Interviewer: The target is the ribosomal silencing factor RsfS from Chloroflexota.

Target sequence: MNQSLRDAAQDARLAVDLASEAIASDILLLDISTSSDFADYFVIMSASSVRQINSLSESIDKGLRDSGLTRHHKEGIASSGWVLLDFGDLIIHIFGIEQREHYNLESAWSQATEVIRLQ

Starting nanobody, numbered sequentially along the chain: QVQLVESGGGLVQPGGSLRLSCAASGFTVSSSLMYWVRQAPGKGPEWLSHMLGIRGIKKYTDSVKGRFTISRDNAKNTLYLQMNSLKPDDTAVYYCVAKPIDGPPGEYWGQGTQVTVSS

Here is the predicted structure of the unmutated complex.
Amino acid sequence: MNQSLRDAAQDARLAVDLASEAIASDILLLDISTSSDFADYFVIMSASSVRQINSLSESIDKGLRDSGLTRHHKEGIASSGWVLLDFGDLIIHIFGIEQREHYNLESAWSQATEVIRLQ
Amino acid sequence: QVQLVESGGGLVQPGGSLRLSCAASGFTVSSSLMYWVRQAPGKGPEWLSHMLGIRGIKKYTDSVKGRFTISRDNAKNTLYLQMNSLKPDDTAVYYCVAKPIDGPPGEYWGQGTQVTVSS
């Protein structure tokens, strides 16, 4: 009897790997499960350009889809400097470098457990 | 033009309840990172609760968890804070703050509404 279902931690790690392979910077995986009933993980990353925000969005979306995880929602646009990809228990945040610092999303979840931090 | 208008503050006895409202225009509350922040006399601002994106992912600071409930009415484009079991230490100016995901980039603050808890 196979476990048919996904492990959100494995999906989050795959998203980190996809972001790293696509040369995103300052990649942060947060476990937010203790502070939220709606999602378990944030993966937050920085991109150096609008083009890279789009490329990261496409690469992560495709990589997770190929693994069997389909996106529920996408919010924001690359030109605004914040794109949110909602995969249910896993939420991906792609920021421009300046927008990452300005919005400072991770401070809003400052008590979350940092699972991974890549430069 | 982005505008946030808080209301519902007032004077209440310890143990009482108030409901704060934040009517928003110029962006959509459901595609934003929305905050309630308070500032007590002689203290710095304290972030109380957040609500993120279409899924409405919520977080509360420890000092209000279990007593305060963040919610929204998307049809009215309005954010709420239900405050129960109020204590004198809850006396502050309460602000609604927005960081739109789909909308004009930035951090936007309302004018604040005074809450006073005193016998």

Designer: Every structure and binding outcome discussed here is computed, not measured.

Interviewer: What happens when the binder takes I54R in CDR2 and I101D in CDR3?

Designer: Predicted affinity decreases sharply. In the starting design, both isoleucines rest against the target's Glu75, and Ile101 also meets its Trp82. The variant has no reliable pose, so its contacts are unknown. Aspartate beside an acid and an aromatic ring is plausibly unfavorable, but either substitution could be responsible.

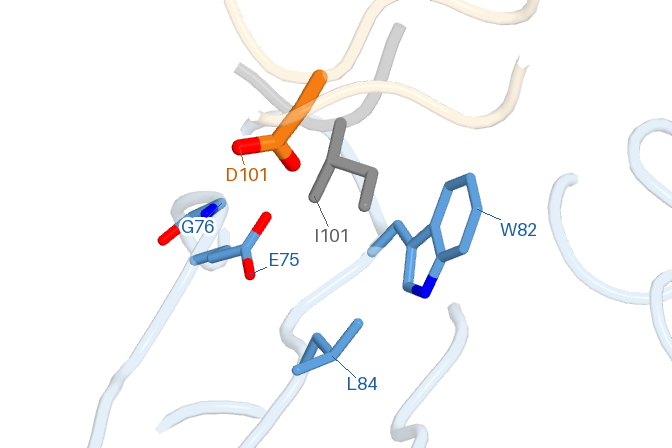
Close-up of I101D overlaid on the earlier pose near target Glu75, Trp82 and Leu84, with the old side chain gray, the new one orange and target residues blue. Only one of the repeated predictions is pictured each time, with dashes for its possible hydrogen bonds; a bond that most other predictions lack is treated as absent in the text.

Interviewer: What about I57L and K59N, both in CDR2?

Designer: This design comes out ahead in the prediction and becomes the baseline. Ile57 lies against the target's Ile91, whereas Leu57 reaches Phe38, Ala39 and Phe42, suggesting a better hydrophobic fit. Asn59 only grazes target Ser35, Ala108 and Trp109, where lysine sits more firmly, but the binder's His50 gains a hydrogen bond to the Ala108 backbone.

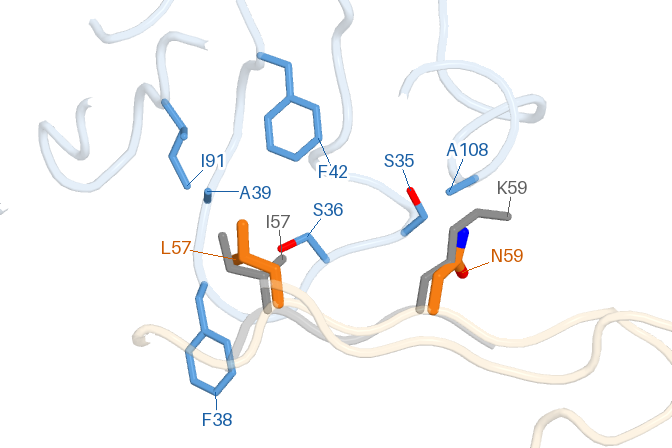
I57L and K59N with target Ser35, Phe38, Ala39, Phe42, Ile91 and Ala108.

Interviewer: And Y35A in CDR1 with G106L in CDR3?

Designer: Predicted affinity increases, and both are carried forward. In the baseline, Tyr35 only brushes the target's Ala108, so alanine probably sacrifices little. Leu106 forms a backbone hydrogen bond to target His102, which glycine scarcely reaches. The binder's Asn59 takes over the Ala108 bond from His50, while its Ser31 loses a bond to target Glu75. Neither substitution can be credited alone.

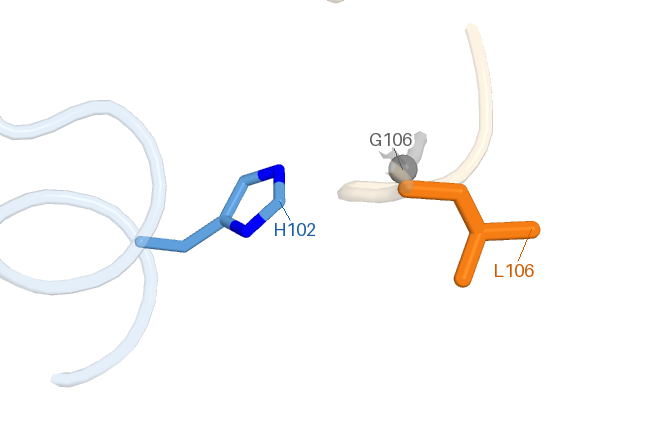
G106L beside target His102.

Interviewer: How do L33M in CDR1 and R55T in CDR2 fare?

Designer: They come out far behind in the prediction, with no dependable pose. Leu33 sits against the target's Trp82 and Trp109. Arg55 forms a salt bridge with target Asp86 and hydrogen bonds to the backbone of Phe38 and Gly88. Threonine is short and neutral, so losing that network is a likely cause.

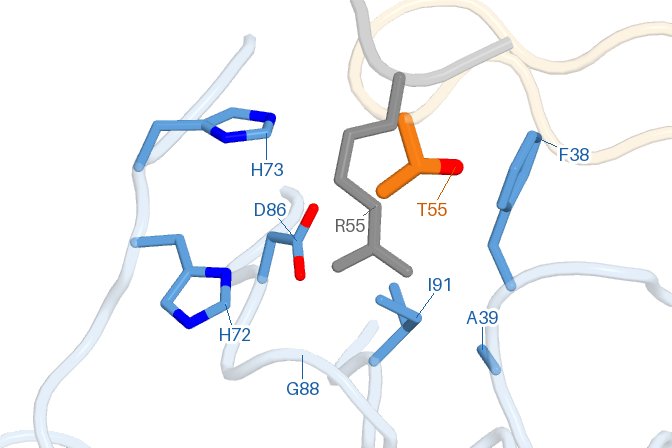
R55T overlaid on the earlier pose, with target Phe38, His73, Asp86 and Gly88.

Interviewer: Suppose R55Y is paired with K99A in CDR3?

Designer: Predicted affinity decreases steeply, and the pose is again uncertain. Besides Arg55, this removes Lys99, which hydrogen-bonds to the backbone of the target's helical His102 and Tyr103. Alanine has no side-chain donor, and tyrosine cannot form a salt bridge, so both losses may matter.

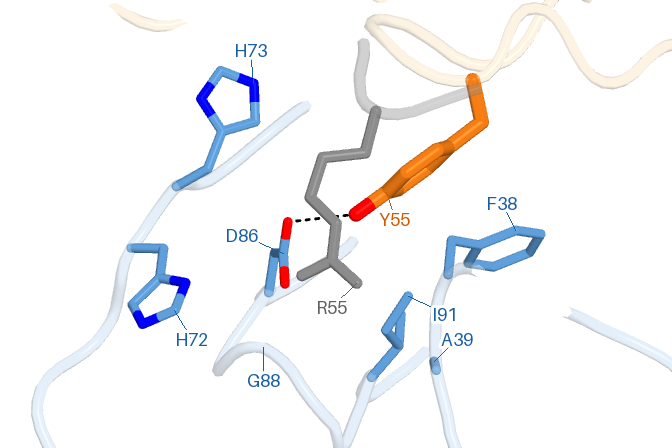
R55Y among target Phe38, His73, Asp86 and Gly88.

Interviewer: What follows from K58N in CDR2 and I101M?

Designer: The design comes out ahead in the prediction, giving a new baseline. Ile101 contacts only the target's Trp82 here, while Met101 spreads across Glu75, Gly76, Trp82 and Leu84. Its flexible, unbranched chain seems suited to this strand surface. Asn58 stays as peripheral as lysine, though its contribution isn't isolated. The binder's His50 also regains its bond to target Ala108.

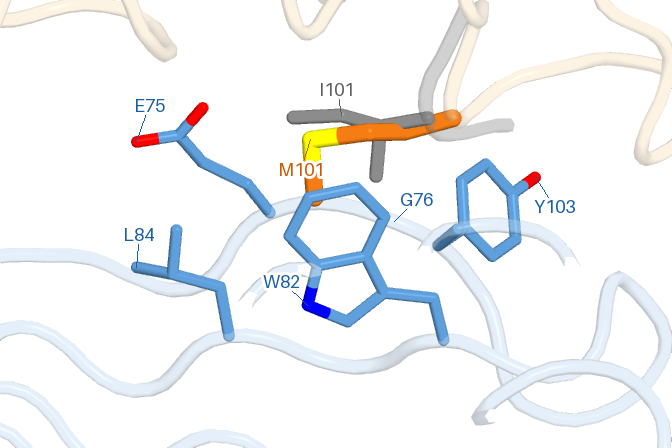
I101M with target Glu75, Gly76, Trp82 and Leu84.

Interviewer: What do I54N and K99E do?

Designer: They cause a large decrease in predicted affinity. Asn54 keeps isoleucine's backbone bond to the target's Glu75. Glu99 still lies against target Tyr103 but loses lysine's backbone bonds there and at His102. A carboxylate cannot donate to backbone carbonyls, which may explain much of the drop.

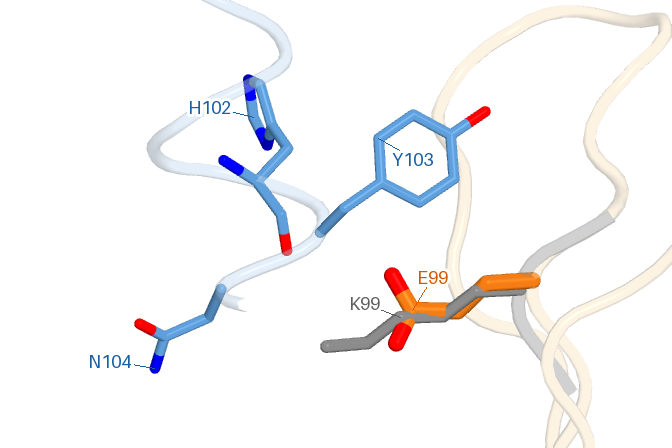
K99E beside target His102, Tyr103 and Asn104.

Interviewer: And L57A with N59D?

Designer: That pair comes out behind in the prediction. Leu57 nestles among the target's Phe38, Phe42 and Ile91, and alanine largely vacates that patch. Asp59 keeps contact with target Trp109 but trades asparagine's bond to the Ala108 backbone for one to Ser35. Lost hydrophobic burial and a lost amide donor are both plausible costs.

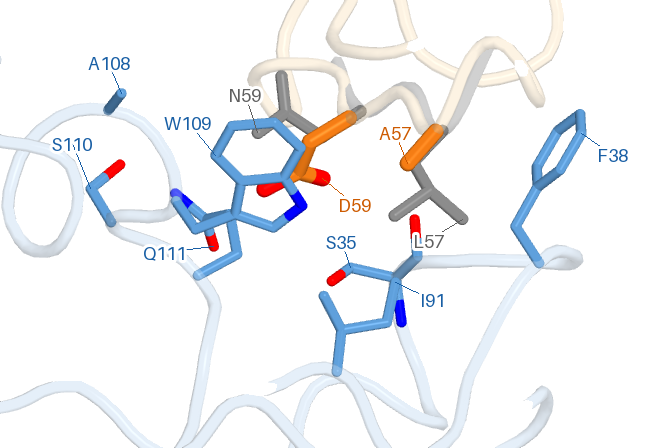
L57A and N59D with target Ser35, Phe38, Ile91, Ala108 and Trp109.

Interviewer: Where do R55N and M101Y leave things?

Designer: Far behind the baseline in the prediction. Asn55 hydrogen-bonds to the target's Asp86, but arginine's salt bridge and backbone bonds are gone. Tyr101 keeps target Glu75 and Trp82 while losing Gly76 and Leu84, perhaps because a rigid ring follows this surface poorly. The binder's Ile54 also loses its bond to Glu75.

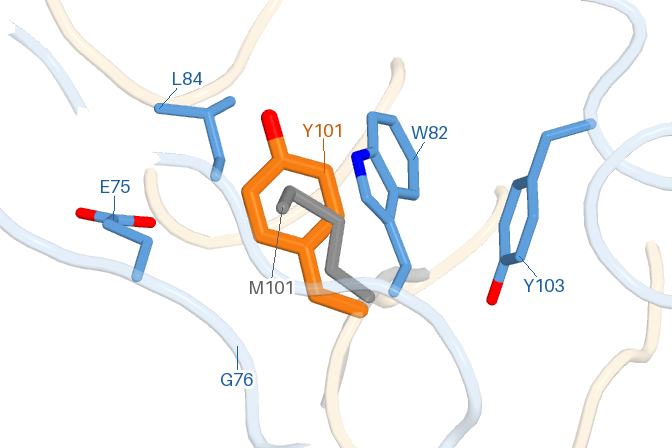
M101Y with target Glu75, Gly76, Trp82 and Leu84.

Interviewer: What about D102Y and G103T in CDR3?

Designer: Predicted affinity is essentially unchanged, so the baseline stays. The binder's Asp102 has no stable partner, whereas tyrosine bonds to the target's Gly76 backbone and leans on Ile77. Threonine, like glycine, only skims target Ser80 and Tyr103. The contacts don't explain why the additions bring no gain.

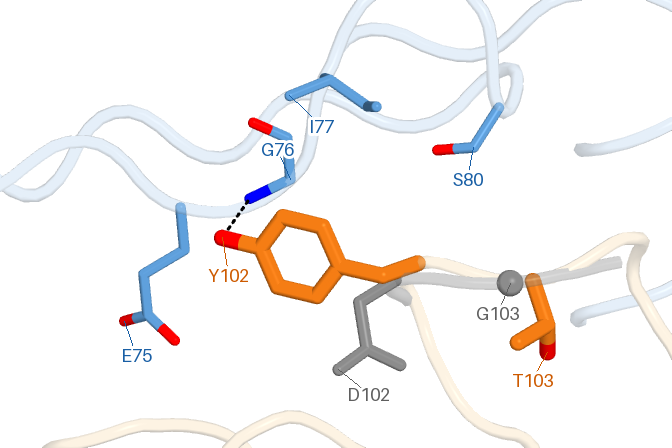
D102Y and G103T near target Glu75, Gly76, Ile77 and Ser80.

Interviewer: How does N59D do alongside G56L in CDR2?

Designer: Predicted affinity decreases. Leu56 reaches the target's Phe42 and Ile91, where glycine only brushes Phe38. But Asp59 rests on target Ser35, giving up Trp109 and the Ala108 bond. Both aspartate designs lose that bond, suggesting a donor is useful here, although replacing a flexible glycine could also strain the loop.

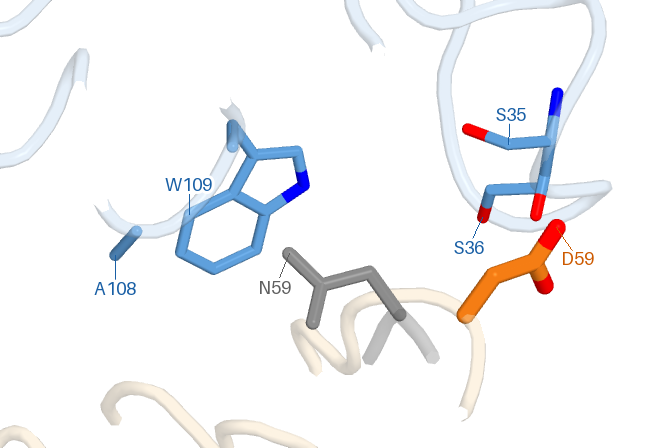
N59D with target Ser35, Ser36, Ala108 and Trp109.

Interviewer: And I54F combined with L57A?

Designer: This design comes out behind in the prediction. Phe54 preserves the backbone bond to the target's Glu75 and adds contact with His73, which the binder's Arg55 loses. Ala57 again gives up leucine's close fit with target Phe38, Phe42 and Ile91, the likelier cost.

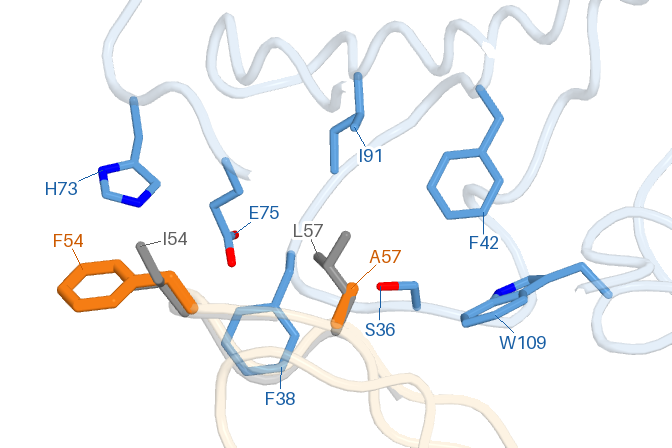
L57A and I54F with target Phe38, Phe42, His73, Glu75 and Ile91.

Interviewer: What is the result of N59K with M101F?

Designer: A large decrease in predicted affinity. Lys59 keeps asparagine's contacts with target Ala108 and Trp109. Phe101, like tyrosine, misses target Leu84, and the binder's Pro105 loses contact with target Gln99 and Tyr103. A ring may displace CDR3, but these changes don't fully explain so large a drop.

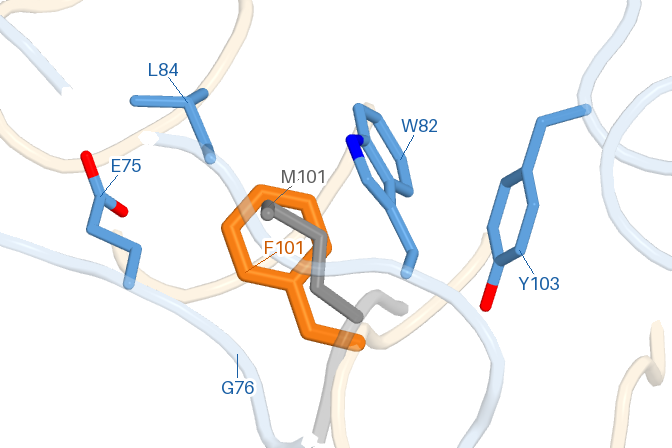
M101F with target Glu75, Trp82, Leu84 and Tyr103.

Interviewer: What happens with L57R and G103A?

Designer: The prediction puts them far behind. Arg57 forms salt bridges with the target's Asp40 and Asp86 and bonds to the Gly88 backbone, but abandons leucine's contacts with Phe38 and Phe42. The binder's Arg55 loses its bonds to Phe38 and Gly88, so the arginines may compete for one site. Ala103 has no lasting contact, and glycine has little to lose.

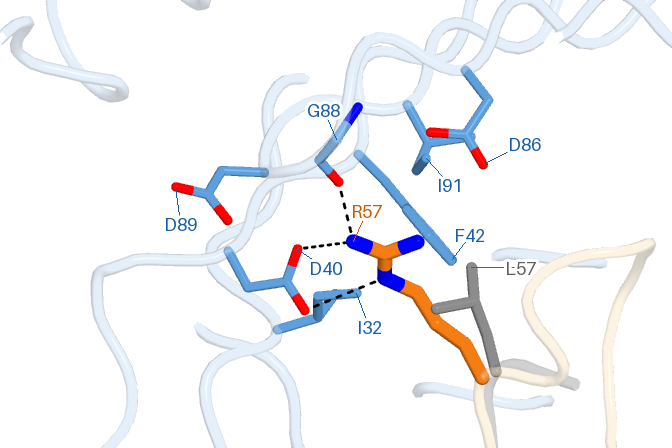
L57R with target Asp40, Phe42, Asp86, Gly88 and Ile91.

Interviewer: And L33A with N58I?

Designer: Predicted affinity decreases greatly. Ala33 still touches the target's Trp82, and Ile58 settles against Phe38, which asparagine only grazes. The binder's His50 loses its bond to target Ala108, and Arg55 loses contact with target His73. Leu33's bulk may support neighboring residues, but the contacts leave the size of the loss unexplained.

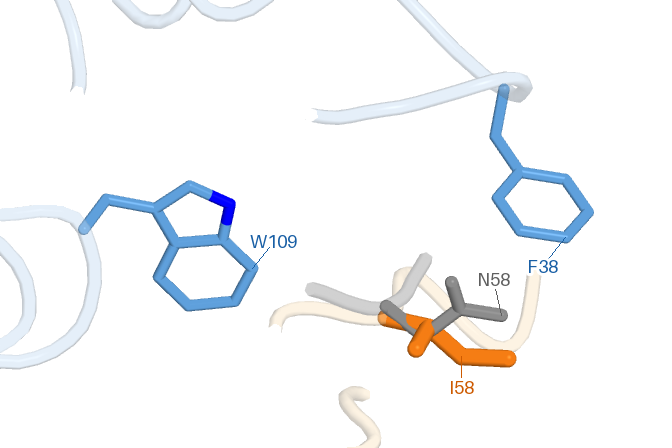
N58I beside target Phe38 and Trp109.

Interviewer: How does R55Y fare with P105A in CDR3?

Designer: It comes out behind in the prediction. Tyr55 lies against the target's Asp86 without arginine's salt bridge or hydrogen bonds. Ala105 keeps contact with target His102 but loses proline's backbone bond there and its contacts with Gln99 and Tyr103. The drop is milder than for R55Y with K99A, hinting that Lys99 matters, though the baselines differ.

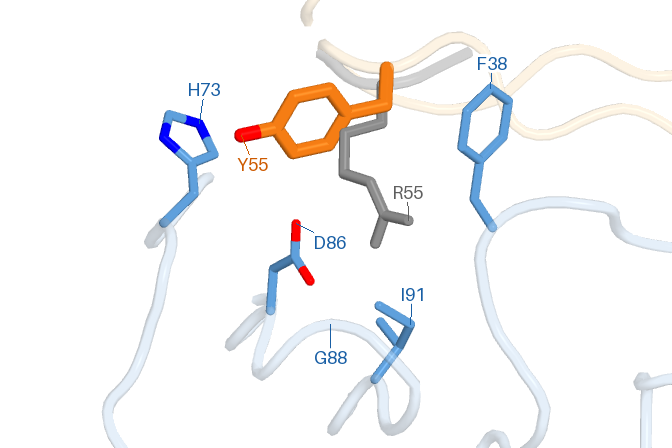
R55Y with target Phe38, His73, Asp86 and Gly88.

Interviewer: What about R55L and N58R?

Designer: Predicted affinity decreases. Leu55 merely touches the target's Asp86, with none of arginine's polar bonds. Arg58 gains a salt bridge to target Asp37 that asparagine lacks, but this peripheral pairing apparently cannot replace the network at position 55.

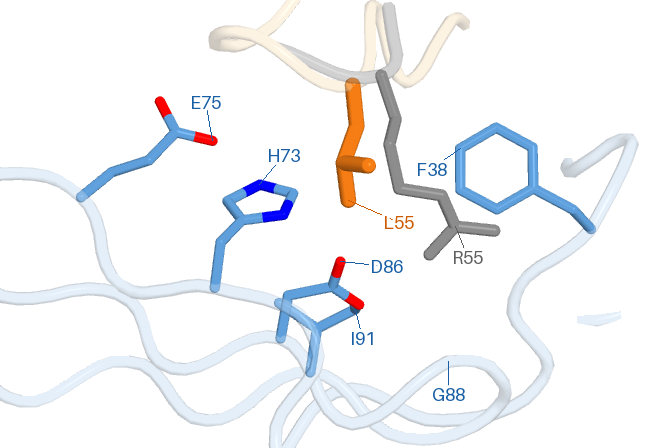
R55L with target Phe38, His73, Asp86 and Gly88.

Interviewer: Which design is best overall?

Designer: The one carrying Y35A, I57L, K58N, K59N, I101M and G106L. It comes out far ahead of the start in the prediction, with a confidently modelled interface.

Final sequence: QVQLVESGGGLVQPGGSLRLSCAASGFTVSSSLMAWVRQAPGKGPEWLSHMLGIRGLNNYTDSVKGRFTISRDNAKNTLYLQMNSLKPDDTAVYYCVAKPMDGPPLEYWGQGTQVTVSS

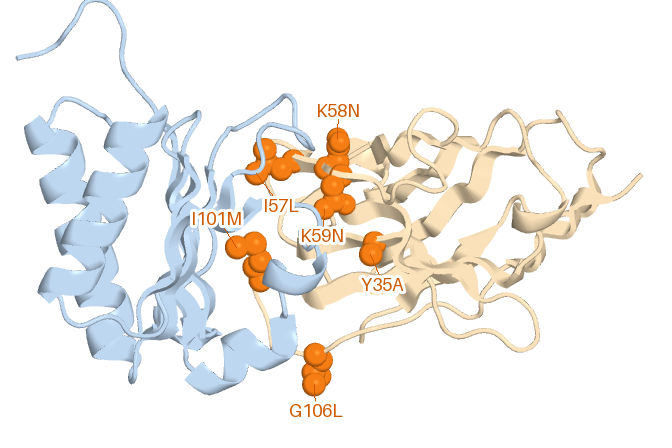
The whole final complex, with the target pale blue, the binder pale orange and side chains that differ from the start as orange spheres.

Interviewer: So what does this target want from a binder?

Designer: Substitutions always come in pairs here, so single-position lessons are inferences. In CDR2, the predictions favor Arg55, whose length and charge connect the target's Asp86 with the Phe38 and Gly88 backbone. They favor Leu57 against target Phe38, Phe42 and Ile91, and a hydrogen-bond donor such as Asn59 facing the Ala108 backbone. The binder's Leu33 and Leu52 cover target Trp82, and Ile54 supplies a backbone bond to target Glu75.

In CDR3, they favor flexible Met101 across target Trp82 and Leu84, with Lys99, Pro105 and Leu106 engaging the target helix at His102 and Tyr103.

They argue against replacing Arg55 or Lys99, putting alanine or arginine at binder position 57, aspartate at 59, or an acid or aromatic ring at 101. Across these designs, new contacts do not make up in predicted affinity for disturbing those anchors.